The target is a transcriptional regulator from Gammaproteobacteria, a small protein shown here as a single chain that may be one domain of a longer one. The binder is an antibody Fv, a heavy-chain variable domain paired with a light-chain variable domain. The structures and binding effects described here are plausible, but all are computed and none is measured.

Target sequence: MLQLIDEQDTQQAFAEYLKTKRKQAKLSREKLAVKSGVPAPTIKKFENTGQISLRQFLLLWLSLDNIS
Starting binder, heavy-chain then light-chain: VH: QVQLVESGPALVKPTQTLTLTCSFSGFSLSDLGMGVSWIRQPPGKALEWLALISSNDRKFYSSSLKTRLTISKDTSKSQVVLTMTNMDPVDTATYYCARAHVFDFVNLIIFDLWGRGTLVTVSS VL: QPVLTQPPSASGTPGQRVTISCSGSSSNLGNAIVSWYQQVPGTAPKLLIYGNDLRLSGVPDRFSGSKSATSASLAISGLQSEDEADYYCAAVFRDGTLYAVFGGGTKLTVL

Residues are numbered sequentially along each chain. The site is mostly greasy and helical: target T10, A13, F14 and Y17 on one stretch, F57, L58, L59, W61 and L62 on another. Charge sits at its edges, with R55 on one side and D65 on the other. In the starting design the heavy-chain covers most of this surface, led by CDR-H3, while the light-chain reaches R55, L58, L59 and L62.

Can a bigger ring and a reshaped aliphatic side chain help? The first round makes heavy-chain F105W in CDR-H3 and light-chain L54I in CDR-L2. F105 rests against target T10 and F14; L54 lies against R55 and L59.
Result: no real change in computed binding, so the best design so far stays as it is. W105 adds contacts with E7 and F57, and I54 adds L58. The contacts don't explain why this extra reach brings no gain.

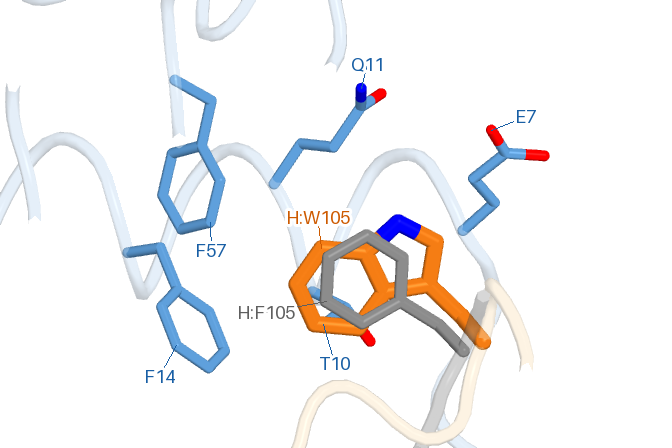
Heavy-chain F105W, with the old side chain in gray, the new one in orange and target residues E7, T10, Q11, F14 and F57 in blue. These views use one predicted model apiece and draw its polar contacts as dashes; the description keeps to bonds found in a majority of the models.

What if a charge and a ring both give way to aliphatic side chains? This round combines heavy-chain R99L/F103I with light-chain G51A. R99 forms a salt bridge with target D65 and hydrogen-bonds to N66; F103 sits among F14, F57, L58 and W61; G51 only grazes L58.
Result: the edits are predicted to impair binding severely, and none is kept. The model no longer places the binder reliably, so there are no new contacts to read. Losing the positive charge opposite D65 probably hurts, but three edits share the blame.

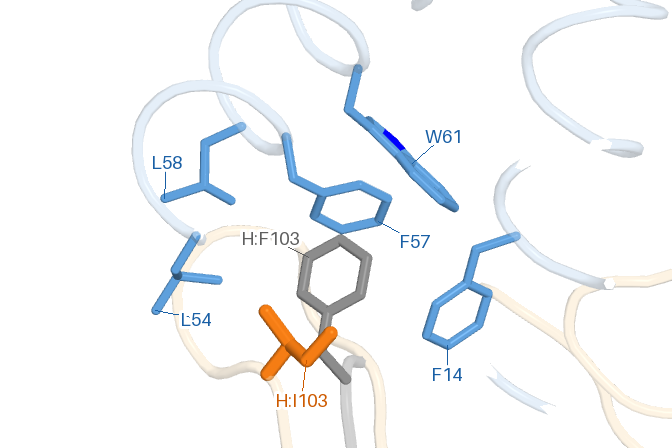
Heavy-chain F103I beside target residues F14, L54, F57, L58 and W61.

Can new aromatic rings make up for a charge placed on a greasy patch? Heavy-chain H101Y/V106F is joined by light-chain Y50K. H101 hydrogen-bonds to target W61 and also touches L62 and D65; V106 has slight contact with L54; Y50 covers L58 and L62.
Result: computed binding stays level, and the edits are dropped. Y101 keeps W61 and hydrogen-bonds to D65, F106 gains S53, L54 and F57, but K50 loses its hold on the target. The binder also shifts, so gains and losses may simply cancel.

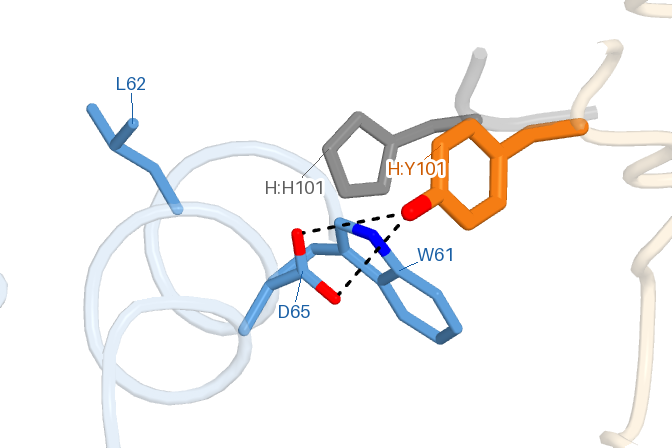
Heavy-chain H101Y beside target residues W61, L62 and D65.

Is leucine enough where phenylalanine was, if another ring is added nearby? The edits are heavy-chain F103L/I110F and light-chain G51A. F103 touches target F14, F57, L58 and W61, while I110 and G51 each make only marginal contact with L58.
Result: computed binding goes down clearly, so the best design so far is unchanged. L103 loses L58, F110 reaches L62, and A51 changes little. Contacts from H101 to D65 and from light-chain L54 to L59 also vanish. The smaller, non-aromatic L103 may fill the pocket less well, though the edits are not separated.

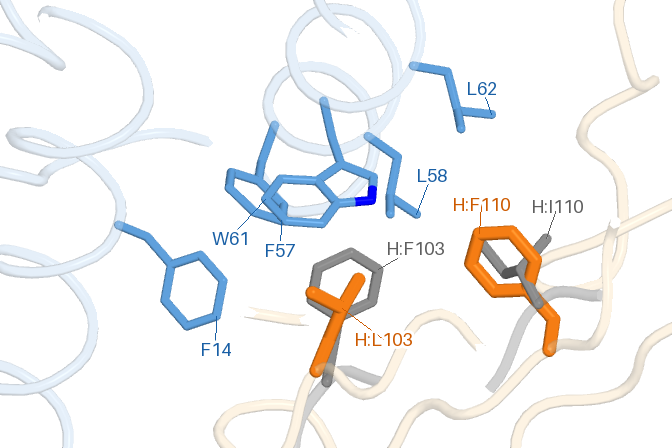
Heavy-chain F103L/I110F beside target residues F14, F57, L58, W61 and L62.

Do small additions of bulk in CDR-H1 help? This round makes heavy-chain L32M/G33A. L32 lies against target A13, F14 and Y17; G33 comes only marginally near W61.
Result: the pair is predicted to improve binding, and both edits are carried forward. M32 keeps its three neighbors and adds W61, which A33 now touches too, while M34 lets go of it. Added nonpolar contact with W61 is a likely reason, shared between the two edits.

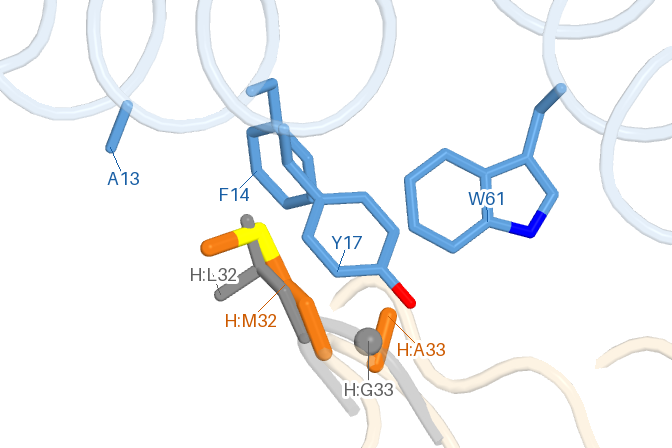
Heavy-chain L32M/G33A beside target residues A13, F14, Y17 and W61.

Can CDR-H3 trade its arginine for a greasy side chain while gaining a tyrosine? The edits are heavy-chain R99I/L108Y. R99 pairs with target D65 and hydrogen-bonds to N66; L108 rests on L58.
Result: computed binding falls sharply, and neither edit is kept. No dependable placement remains, so new contacts can't be described. Isoleucine cannot replace the charge facing D65, a plausible cause, but L108Y may contribute as well.

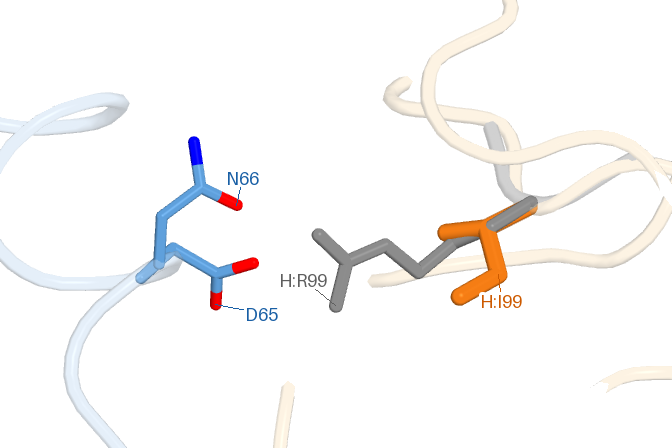
Heavy-chain R99I laid onto the earlier design's pose, beside target residues D65 and N66.

Do edits away from the target matter? Heavy-chain N107D in CDR-H3 and light-chain V92A in CDR-L3 change residues that have no lasting contact with it.
Result: binding is predicted to improve, and both edits join the best design so far. Neither D107 nor A92 gains a target contact. The contacts don't explain the gain, nor show which edit supplies it.

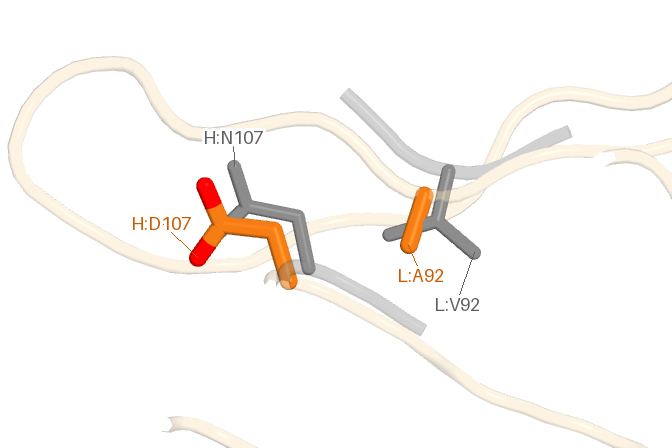
Heavy-chain N107D and light-chain V92A, with no target residue close enough to be drawn.

With those edits in place, does the F103 pocket accept leucine? Heavy-chain F103L is paired with light-chain I33L in CDR-L1. F103 touches target F14, F57, L58 and W61; I33 only skims L54.
Result: the pair is predicted to impair binding, and the best design so far stands. L103 keeps F14 and F57 but loses L58 and W61, while L33 does no more than I33 did. H101 gains a hydrogen bond to D65 and F105 gains F57, without rescuing the design. Less aromatic surface at 103 is a reasonable suspect.

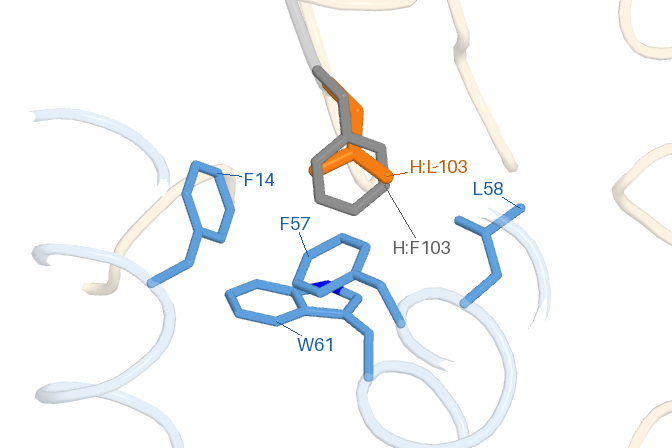
Heavy-chain F103L beside target residues F14, F57, L58 and W61.

Is another positive charge near D65 useful? This round tests heavy-chain D31N/H101R. D31 lightly meets target Y17; H101 hydrogen-bonds to W61 and touches W61 and D65.
Result: computed binding goes down, and neither edit is carried forward. R101 does form a salt bridge with D65, but H101's contacts with W61 are gone. N31 and the backbone of M32 both hydrogen-bond to Y17, while F103 loses F14. The new charge pair may not repay the lost contact with W61.

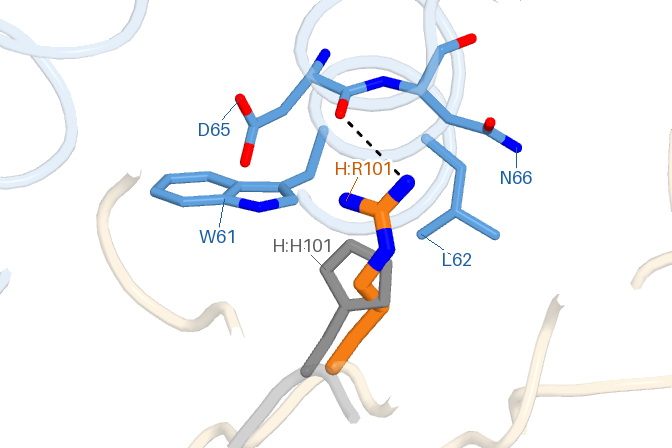
Heavy-chain H101R beside target residues W61, L62, D65 and N66.

Will polar side chains do in CDR-H3 and CDR-L2? The edits are heavy-chain F103N/F105H and light-chain D53T. F103 fills the space between target F14, F57, L58 and W61; F105 touches F14; D53 forms a salt bridge with R55.
Result: a severe loss of binding is predicted, and all three edits are discarded. The model finds no trustworthy placement. Polar N103 suits a greasy pocket poorly, and T53 has no charge to offer R55; either could contribute.

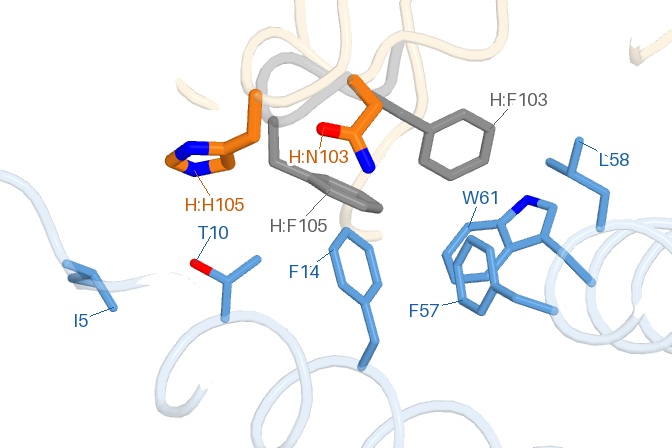
Heavy-chain F103N/F105H laid onto the earlier design's pose, beside target residues I5, T10, F14, F57, L58 and W61.

Can the methionine gained in CDR-H1 become a lysine? Heavy-chain M32K comes with F105L. M32 touches target A13, F14, Y17 and W61; F105 touches F14.
Result: the edits are predicted to impair binding, so M32 and F105 remain. K32 holds three neighbors but loses W61, and L105 leaves F14 for a faint contact with E7. A33 picks up F14. A charged side chain probably suits this nonpolar surface less well, though F105L may also cost something.

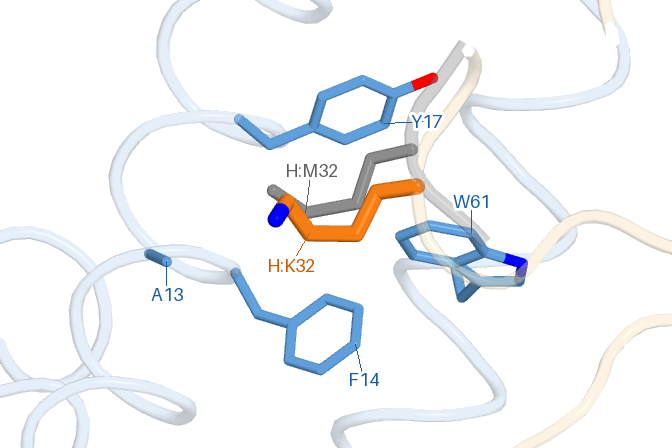
Heavy-chain M32K beside target residues A13, F14, Y17 and W61.

If alanine at 33 is good, is a larger side chain better? This round makes heavy-chain A33I/F105V. A33 touches target W61, and F105 touches F14.
Result: computed binding drops heavily, and the best design so far is kept. I33 reaches both F14 and W61, but V105 loses the target, M32 loses W61 and F103 loses F14. D31 gains a hydrogen bond to Y17. The bulk of I33 may push its neighbors away, an inference clouded by F105V.

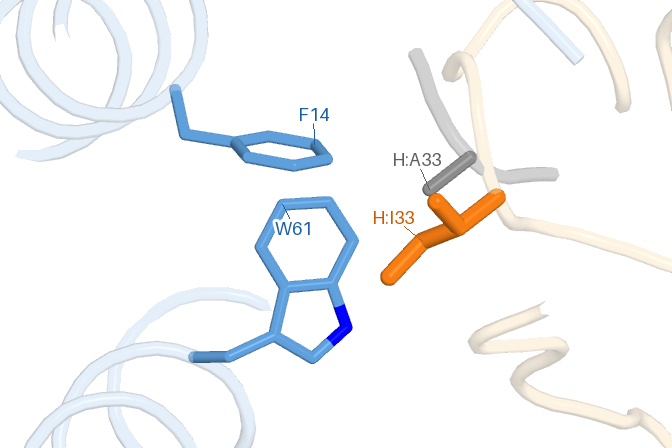
Heavy-chain A33I beside target residues F14 and W61.

Does it matter if D107 returns to asparagine? Heavy-chain D107N is tried with light-chain L54I. D107 has no lasting target contact; L54 lies against target R55 and L59.
Result: binding is predicted to get worse, and D107 and L54 stay. N107 is still clear of the target, I54 keeps both old contacts, and H101 even gains L62. The contacts don't account for the loss. Removing the negative charge at 107 is one possible cause.

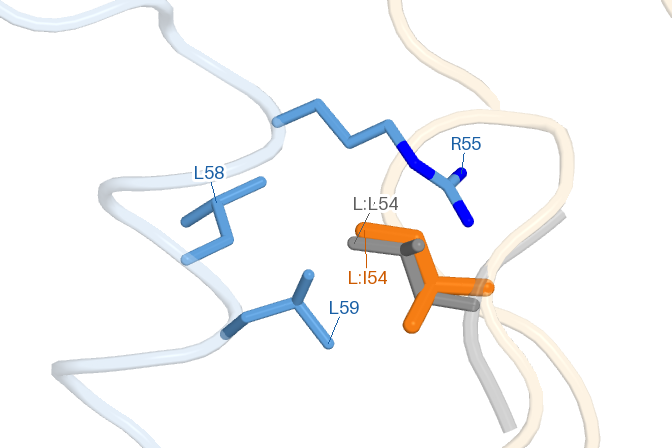
Light-chain L54I beside target residues R55, L58 and L59.

How much can the light-chain patch be rebuilt at once? The edits are light-chain I33V/Y50N/D53Y. I33 brushes target L54, Y50 covers L58 and L62, and D53 forms a salt bridge with R55.
Result: computed binding falls steeply, and nothing is kept. V33 settles on L54, but N50 has only a trace of contact with L58, and Y53 touches R55 without the salt bridge. The binder shifts: A33 gains F14 and F105 gains Q11 and F57, while M32 loses W61 and H101 loses its hydrogen bond to W61 and its contact with D65. Lost charge pairing at R55 is a likely factor among several.

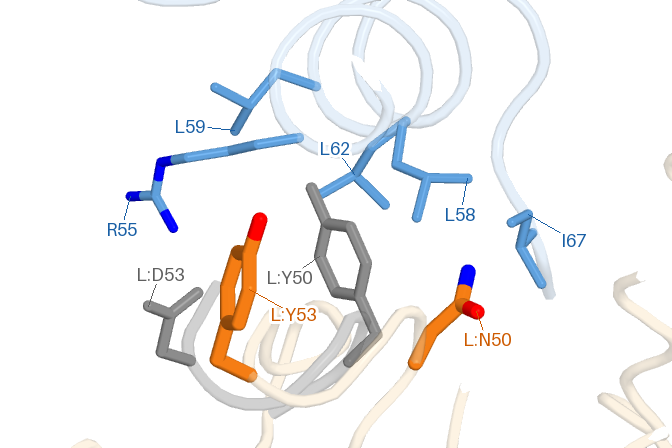
Light-chain Y50N/D53Y beside target residues R55, L58, L59, L62 and I67.

Could histidine replace R99 while the light-chain swaps its ring from 50 to 54? Heavy-chain R99H is combined with light-chain Y50V/L54Y. R99 forms a salt bridge with target D65, Y50 touches L58 and L62, and L54 touches R55 and L59.
Result: the edits are predicted to damage binding badly, and all are rejected. No reliable placement survives to show new contacts. Histidine is a weaker stand-in for arginine's charge, a possible cause that cannot be separated from the other two edits.

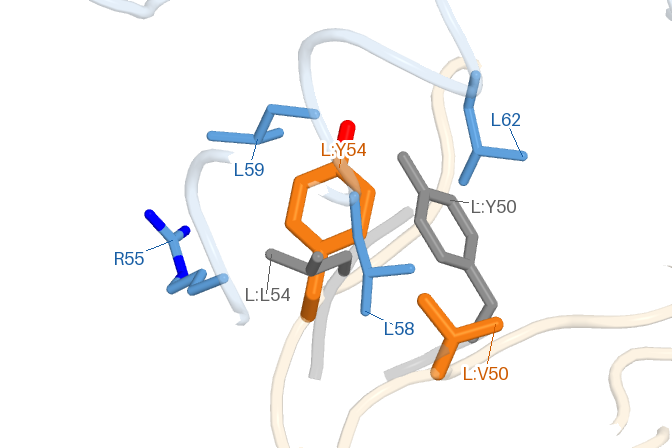
Light-chain L54Y/Y50V beside target residues R55, L58, L59 and L62.

Can edits with little direct contact still move the interface? Heavy-chain D31G/S54D is joined by light-chain L54I. D31 lightly meets target Y17, S54 in CDR-H2 has no lasting contact, and L54 lies against R55 and L59.
Result: computed binding goes up, and all three edits are carried forward. At the edited positions the contacts hardly change. Elsewhere, F27 now touches S68, S28 shares a backbone-to-backbone hydrogen bond with it, and the backbone of M32 hydrogen-bonds to Y17; H101 loses D65. These new CDR-H1 contacts may explain the gain, but not which edit brings it.

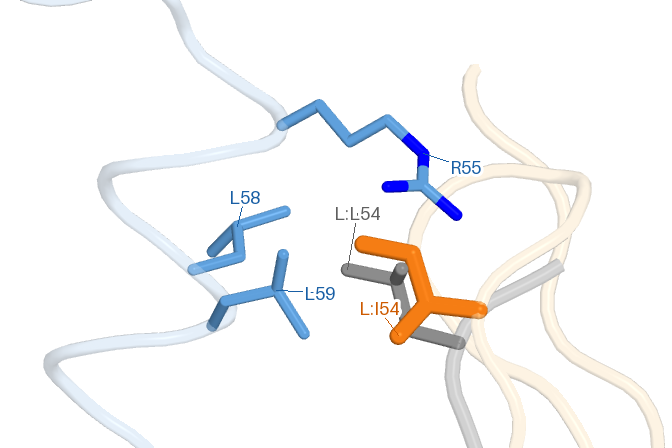
Light-chain L54I beside target residues R55, L58 and L59.

On this new background, can two side chains be trimmed? This round makes heavy-chain F103L and light-chain I54V. F103 touches target F14, F57, L58 and W61; I54 touches R55 and L59.
Result: binding is predicted to suffer greatly, and neither edit is kept. L103 loses L58 and W61, while V54 keeps its contacts. F105 gains F57 and light-chain I33 gains L54, but the S68 contacts of F27, S28 and M34 disappear. The smaller, non-aromatic side chain at 103 is again a plausible source of trouble.

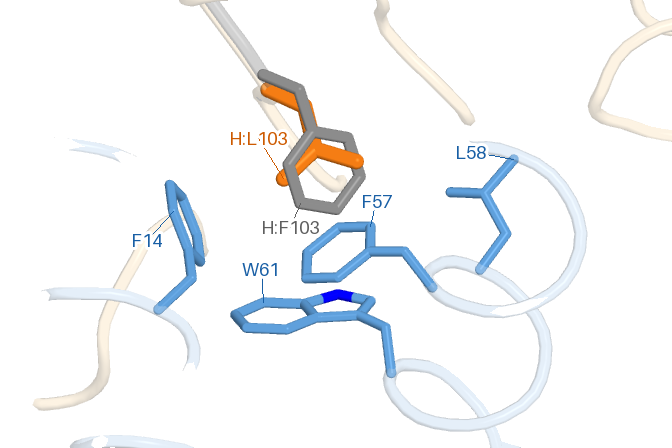
Heavy-chain F103L beside target residues F14, F57, L58 and W61.

The overall best design therefore carries heavy-chain D31G/L32M/G33A/S54D/N107D and light-chain L54I/V92A, and its computed binding is far better than the start's.

Final binder, heavy-chain then light-chain: VH: QVQLVESGPALVKPTQTLTLTCSFSGFSLSGMAMGVSWIRQPPGKALEWLALIDSNDRKFYSSSLKTRLTISKDTSKSQVVLTMTNMDPVDTATYYCARAHVFDFVDLIIFDLWGRGTLVTVSS VL: QPVLTQPPSASGTPGQRVTISCSGSSSNLGNAIVSWYQQVPGTAPKLLIYGNDIRLSGVPDRFSGSKSATSASLAISGLQSEDEADYYCAAAFRDGTLYAVFGGGTKLTVL

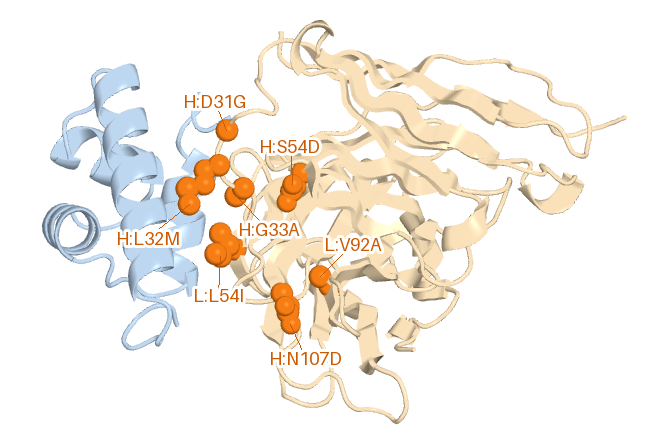
The whole final complex, with the target in pale blue, the binder in pale orange and side chains that differ from the start as orange spheres.

What does this target want from a binder? The predictions favor a large aromatic side chain at heavy-chain 103, set among target F14, F57, L58 and W61: every design with leucine, isoleucine or asparagine there does worse, though always alongside other edits. At 105, phenylalanine is favored over the smaller or more polar replacements tried, and tryptophan brings no gain. CDR-H1 does best with nonpolar M32 and small A33 near W61.

Charge belongs at the edges. Keeping R99 is favored, since all three replacements come with severe losses; it faces D65 at the start and hydrogen-bonds to S68 in the final model. Light-chain D53 pairs with R55, and both designs that remove it fare badly. Light-chain Y50 looks worth keeping, although lysine there breaks even in one combination. Light-chain 54 accepts isoleucine, while tyrosine and valine appear only in failing combinations.

The advice, then, is to avoid shrinking the central ring, putting polar groups in the greasy pocket, or giving up the charges that face R55 and D65. Edits away from the target deserve testing too, because some predicted gains come with no direct contact to explain them.